Mutating a nanobody against a KEOPS Pcc1-like subunit

The target is the KEOPS complex Pcc1-like subunit from Ignisphaera aggregans.

Target sequence: MNVVNTLSNKADLVLNLSGDECNMTEIIYNSIFAEVINPANVGKIITKITLDNCSIKIHVEADTISHLRAFLNSILYLINTSIGIIKIGKEFKQSQTQK

Starting nanobody, numbered sequentially along the chain: QVQLVESGGGLVQAGGSLRLSCAASGFTLSGGDVHWYRQAPGKEREWVAAILADRNLKHYADSVKGRFTISRDNAKNTVYLQMNSLKPEDTAVYYCNVLKLTSSGRIEEYWGQGTQVTVSA

The predicted pose of the binder on its target:
Amino acid sequence: MNVVNTLSNKADLVLNLSGDECNMTEIIYNSIFAEVINPANVGKIITKITLDNCSIKIHVEADTISHLRAFLNSILYLINTSIGIIKIGKEFKQSQTQK
Amino acid sequence: QVQLVESGGGLVQAGGSLRLSCAASGFTLSGGDVHWYRQAPGKEREWVAAILADRNLKHYADSVKGRFTISRDNAKNTVYLQMNSLKPEDTAVYYCNVLKLTSSGRIEEYWGQGTQVTVSA
Repeated sequence: MNVVNTLSNKADLVLNLSGDECNMTEIIYNSIFAEVINPANVGKIITKITLDNCSIKIHVEADTISHLRAFLNSILYLINTSIGIIKIGKEFKQSQTQK
Repeated sequence: QVQLVESGGGLVQAGGSLRLSCAASGFTLSGGDVHWYRQAPGKEREWVAAILADRNLKHYADSVKGRFTISRDNAKNTVYLQMNSLKPEDTAVYYCNVLKLTSSGRIEEYWGQGTQVTVSA
């Protein structure tokens, strides 16, 4: 069965982690991948996630604007949570290495 | 003619193995992200595994990690899902899905017909 995508509501979410934060990019990517690919309770949605250097790109197409917004909000929340956890982990490791 | 065709499904006893194939014709897989999904009767479609165009990065759902292996053979324009240590809960129709991003910025999505996998206790 071959289906050409006709979903009309689309967005591109780009996360750029330049400078000292670039090394967080792959960790964030791995932590959100499953939710991006198989989001819950968002209707008919098609997603593609790309990791490139210090950048994560998420392309999403959805059947309704409400489902698009729900997806974006969910992913942004997960991204922010992941960044917070990584920064706490870095602070812990730095305190253990003595200056 | 553009097609994705899954094959390799069947009936197997628990603990057994199957290898699913997803062969494309009319377009190339090498530029696409390839996913396997499965759907059991009365349940929502569940994502299983992916091999991405980007560096052939591989991802697995937690329920299959360590038991399933996804691979791509670009020369044969085919993606495989090797399924080992099969359990009755793996029983489902397995679907191959290909996503390609076009130069116009739109995603082209292709689905196969599905292949039945049945794992008996």

All structures and binding effects here are predictions, not measurements, and may be mistaken.

Variant 1. Phenylalanine in place of His35: predicted binding deteriorates versus the running best, the starting nanobody. This CDR1 histidine rests against target Ile37. The variant has no reliably modelled pose, so the cause is uncertain.

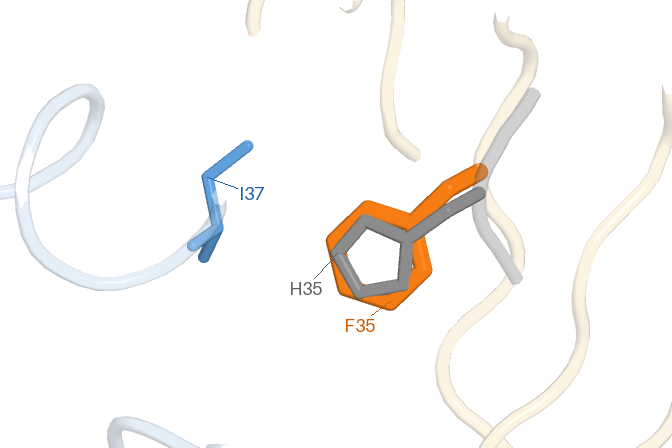
Phenylalanine (orange) in place of His35 (gray), with target Ile37 (blue). Here and below, any dashes link polar atoms that lie close in one sampled model; only those that persist from model to model count as bonds in the text.

Variant 2. With phenylalanine in place of His59, the binder is predicted to underperform the running best by far. This CDR2 histidine hydrogen-bonds to target Tyr29 and touches target Phe33. Phenylalanine cannot make that bond, which may matter, but its placement is unresolved.

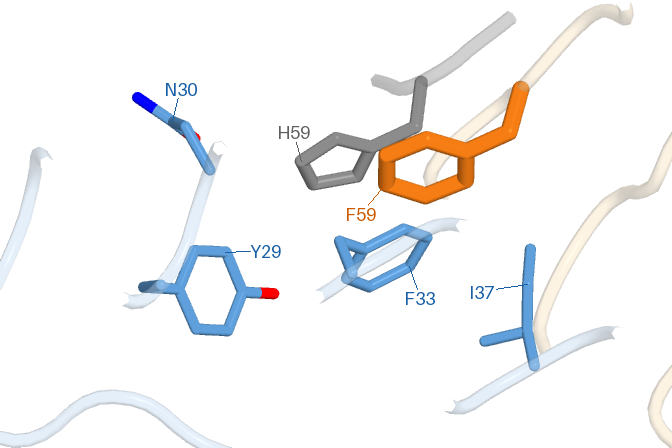
Phenylalanine in place of binder His59, with target Tyr29, Asn30, Phe33 and Ile37.

Variant 3. Predicted affinity with leucine in place of His35 and tryptophan in place of binder His59 stands far below that of the running best. The histidines contact target Tyr29, Phe33 and Ile37. No dependable pose emerges, and the two mutations' effects cannot be separated.

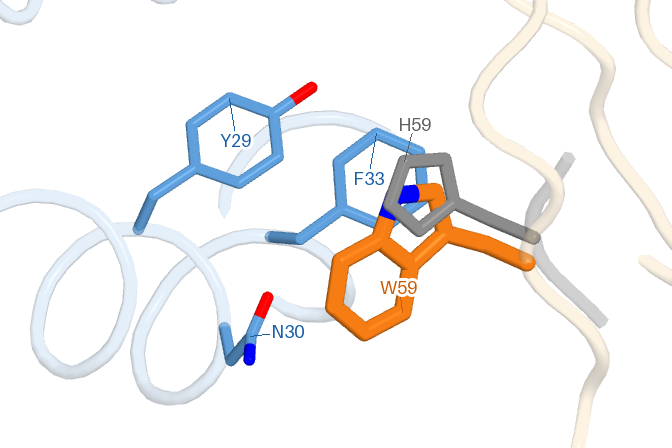
Tryptophan in place of binder His59, with target Tyr29, Asn30 and Phe33.

Variant 4. The variant with histidine in place of Arg106 is predicted to bind about as well as the running best. In CDR3, glancing contacts give way to packing against target Thr6 and Lys10, while binder Trp111 loses a backbone hydrogen bond to target Met1. These changes may cancel, and the mutation is not kept.

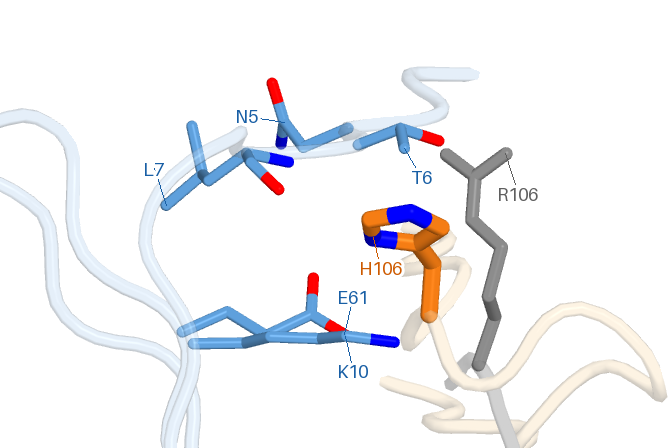
Histidine in place of Arg106, with target Asn5, Thr6, Lys10 and Glu61.

Variant 5. The complex with arginine in place of Leu99 is predicted to be tighter than with the running best. The CDR3 leucine lies against target Ile46, whereas arginine hydrogen-bonds to the backbone of target Thr47. A long side chain that donates hydrogen bonds may suit this strand better. Arg99 is carried forward.

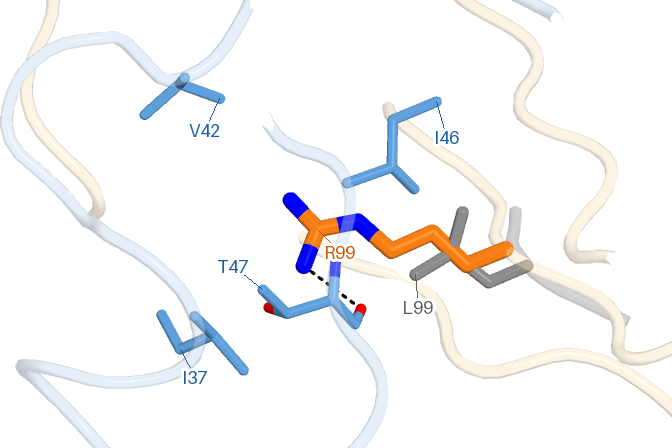
Arginine in place of Leu99, with target Ile37, Ile46 and Thr47.

Variant 6. Alanine in place of Leu52: predicted binding improves over the running best. Leucine presses on target Phe33, which alanine only grazes. Binder His35 now reaches that ring, and binder Asp54 replaces Arg55 in bonding to the backbone of target Leu51, although binder His59 loses its bond to target Tyr29. Less bulk may let CDR2 settle differently. Ala52 is kept.

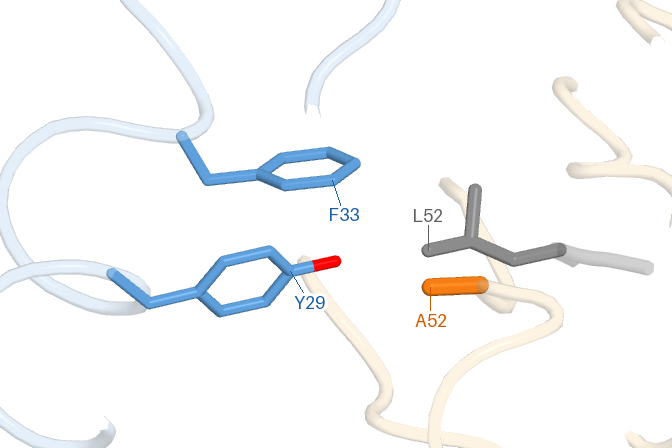
Alanine in place of Leu52, with target Tyr29 and Phe33.

Variant 7. With serine in place of Asp54, the binder roughly matches the running best in predicted binding. Both residues touch target Leu51 and hydrogen-bond to its backbone, suggesting that the charge and aspartate's contact with target Thr50 are dispensable. The running best is unchanged.

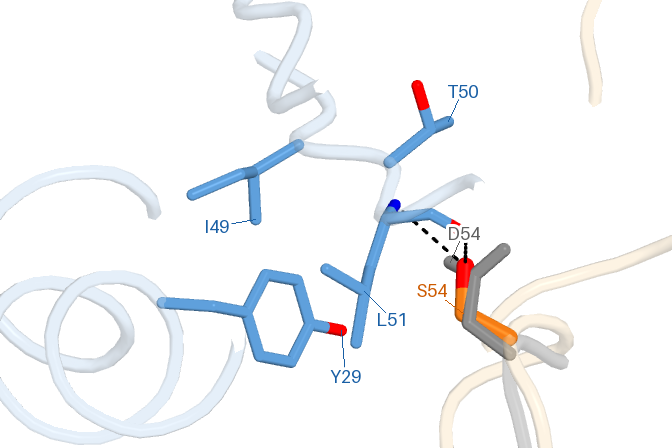
Serine in place of Asp54, with target Tyr29, Thr50 and Leu51.

Variant 8. Computed affinity with leucine in place of Ile107 and arginine in place of Glu108 stands far below that of the running best. Leucine retains most of the strand packing but loses a backbone hydrogen bond to target Asn5, and arginine gives up contact with target Val4. Binder Asp54 also releases target Thr50 and Leu51. Neither mutation can be blamed alone.

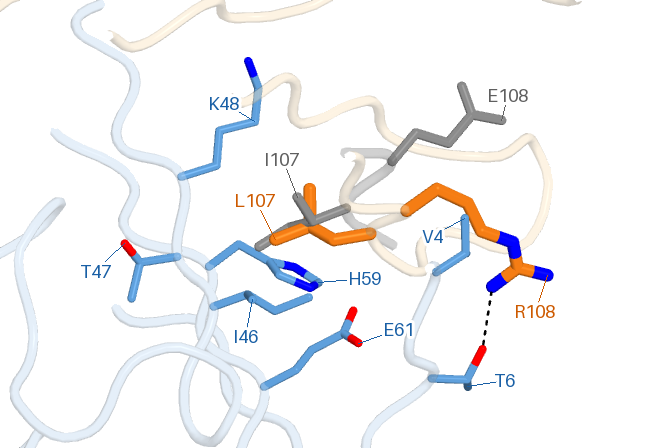
Leucine in place of Ile107 and arginine in place of Glu108, with target Val4, Ile46 and Glu61.

Variant 9. The variant with glutamate in place of Arg99 is predicted to be a much weaker binder than the running best. Glutamate cannot donate arginine's hydrogen bond to the backbone of target Thr47, and carbonyl oxygens may repel it. Without a trustworthy pose, this remains conjecture.

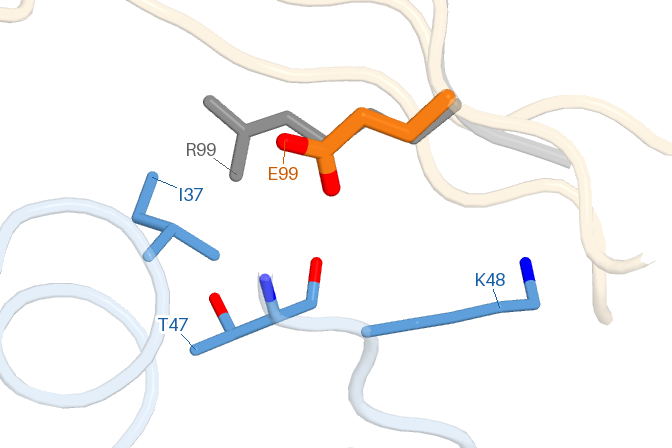
Glutamate in place of Arg99, with target Ile37, Thr47 and Lys48.

Variant 10. The complex with serine in place of Asp54 and threonine in place of Lys58 is expected to be tighter than with the running best. Ser54 keeps the bond to target Leu51 and adds packing and a backbone hydrogen bond with target Tyr29. Lys58 has no steady partner, and Thr58 merely brushes target Phe33, while binder Asp33 gains packing against target Lys48. Since serine alone changes little, threonine may help indirectly, perhaps by repositioning CDR2. Both mutations are carried forward.

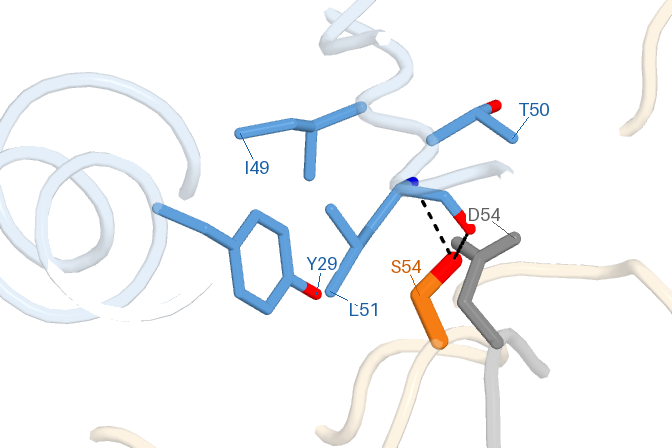
Serine in place of Asp54, with target Tyr29, Ile49, Thr50 and Leu51.

Variant 11. Tyrosine in place of binder His59 and histidine in place of Gly105: predicted binding deteriorates sharply versus the running best. Tyrosine keeps contact with target Phe33 but trades target Ala34 and Ile37 for Tyr29 and Asn30. His105 hydrogen-bonds to target Asp12 and His59, which glycine scarcely reaches. The added bonds leave the decline unexplained, and neither mutation is tested alone.

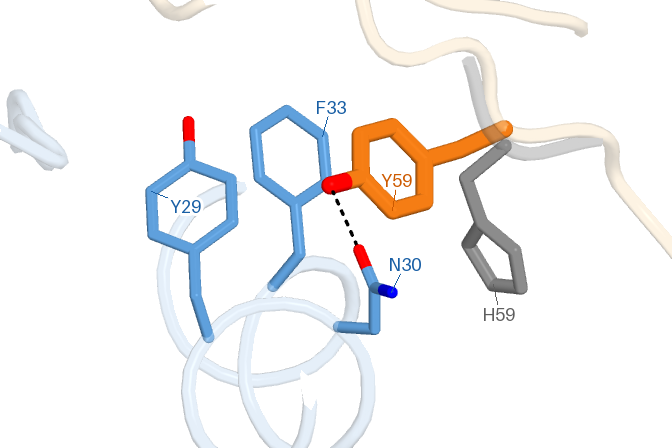
Tyrosine in place of binder His59, with the old binder overlaid on the new pose beside target Tyr29, Asn30 and Phe33.

Variant 12. With aspartate in place of Leu101, the binder is predicted to underperform the running best. Leucine lies against target Lys48 and His59; aspartate forms a salt bridge with the lysine but leaves the histidine. Binder Arg55, Ile107 and Glu109 also lose contacts. The charge pair apparently fails to repay the lost packing.

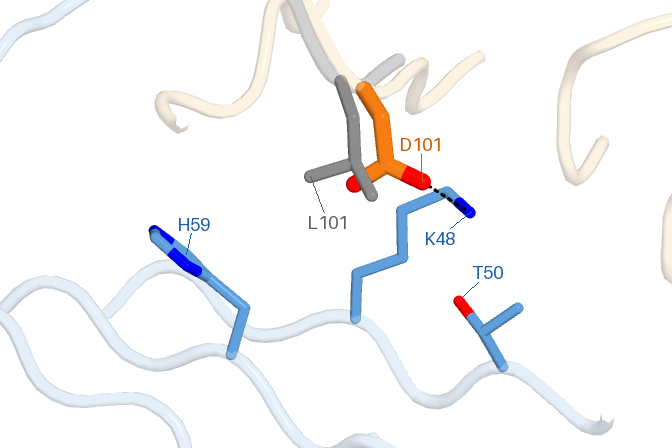
Aspartate in place of Leu101, with target Lys48, Thr50 and His59.

Variant 13. Modelled affinity with aspartate in place of Ala50 stands far below that of the running best. Contact shifts from target Ile37 to Phe33. The carboxylate probably sheds water against this hydrophobic helix face without finding a polar partner in return.

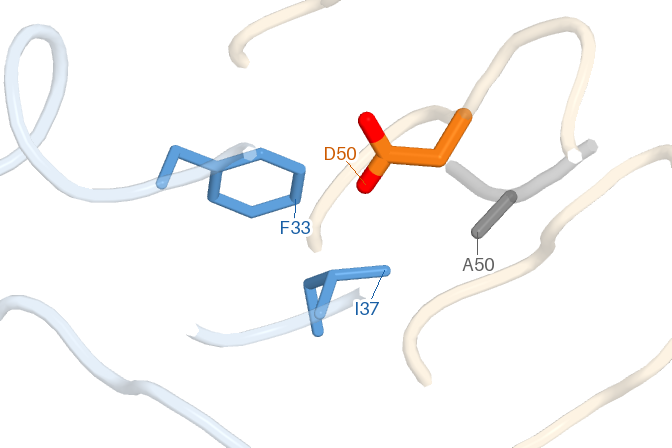
Aspartate in place of Ala50, with target Phe33 and Ile37.

Variant 14. The variant with serine in place of Asn56 is predicted to be a weaker binder than the running best. Neither residue consistently touches the target, so contacts do not explain the result. An effect on the shape of CDR2 is possible.

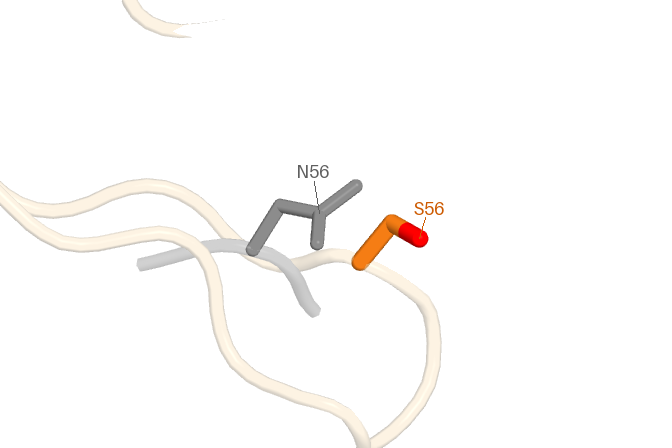
Serine in place of Asn56, with no target residue near enough to draw.

Variant 15. The complex with phenylalanine in place of Ser54 and histidine in place of Arg106 is predicted to be much looser than with the running best. Phe54 loses the hydrogen bonds to target Tyr29 and Leu51, while His106 replaces a like-charge encounter with target Lys10 by a hydrogen bond. The histidine makes little difference in variant 4, so phenylalanine is the likelier cause, though the backgrounds differ.

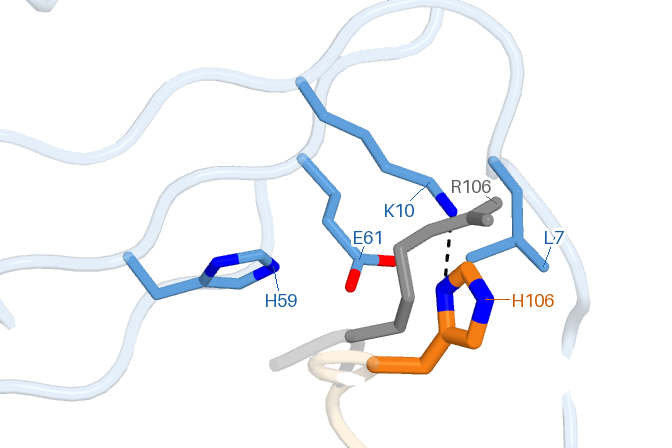
Histidine in place of Arg106, with target Leu7, Lys10, His59 and Glu61.

Variant 16. Serine in place of Ala52: predicted binding deteriorates versus the running best. Alanine by now sits against target Phe33, whereas serine only skims target Tyr29. Binder Ser54 and Arg55 lose packing with target Leu51, though binder Leu57 gains it. Together with variant 6, this suggests a preference for a small, nonpolar side chain.

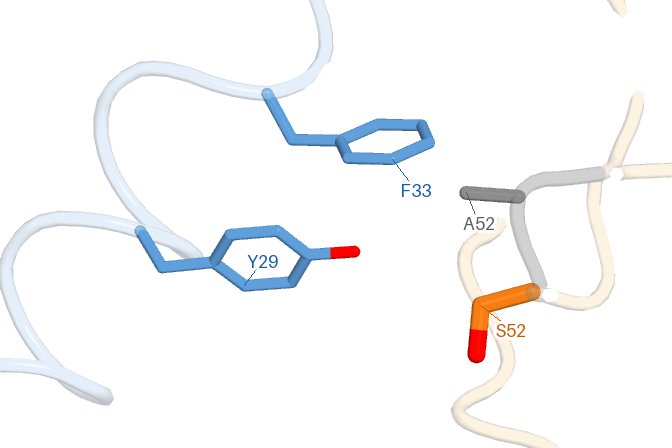
Serine in place of Ala52, with target Tyr29 and Phe33.

Variant 17. With aspartate in place of Gly31 and threonine in place of Ile107, the binder is predicted to fall far short of the running best. Gly31 makes a backbone hydrogen bond to target Lys48, and Ile107 spans the target strands bearing Ile46 and His59. Aspartate could restrict CDR1, and threonine offers less hydrophobic surface, but the pose is uncertain and neither effect is isolated.

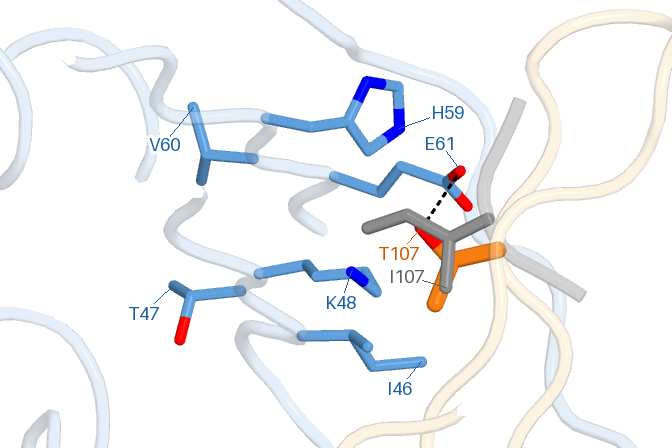
Threonine in place of Ile107, with target Ile46, Lys48, His59 and Glu61.

The overall best is variant 10, which carries Ala52, Ser54, Thr58 and Arg99. Its interface is confidently modelled, and it is predicted to bind far better than the starting nanobody.

Final sequence: QVQLVESGGGLVQAGGSLRLSCAASGFTLSGGDVHWYRQAPGKEREWVAAIAASRNLTHYADSVKGRFTISRDNAKNTVYLQMNSLKPEDTAVYYCNVRKLTSSGRIEEYWGQGTQVTVSA

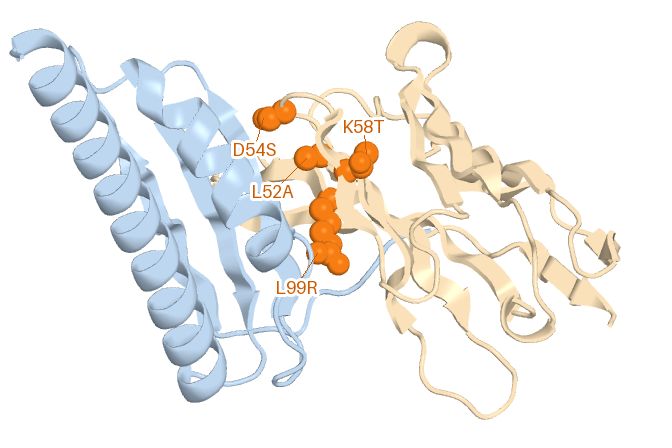
The final complex, with the target pale blue, the binder pale orange and the mutated side chains as orange spheres.

Along the target helix bearing Tyr29, Phe33 and Ile37, the predictions favor small, nonpolar side chains at binder positions 50 and 52, with histidines retained at 35 and 59. Binder position 54 suits a small polar residue that bonds to the backbone of target Leu51, best as serine paired with binder Thr58. Nearby, binder Leu57 covers the helix and binder Arg55 forms a salt bridge with target Glu26, though neither is varied.

Along the target strands, the predictions favor hydrophobic packing from binder Leu101 and Ile107, while binder Asp33 pairs with target Lys48. Arginine fares best at binder position 99, although the final model shows it against target Ile46 without its earlier hydrogen bond.

The predictions disfavor acidic residues at binder positions 50, 99 and 101, phenylalanine at 35 or 59, serine at 52 or 56, and probably a bulky ring at 54. An added salt bridge or hydrogen bond does not ensure better predicted binding, particularly when existing packing is lost.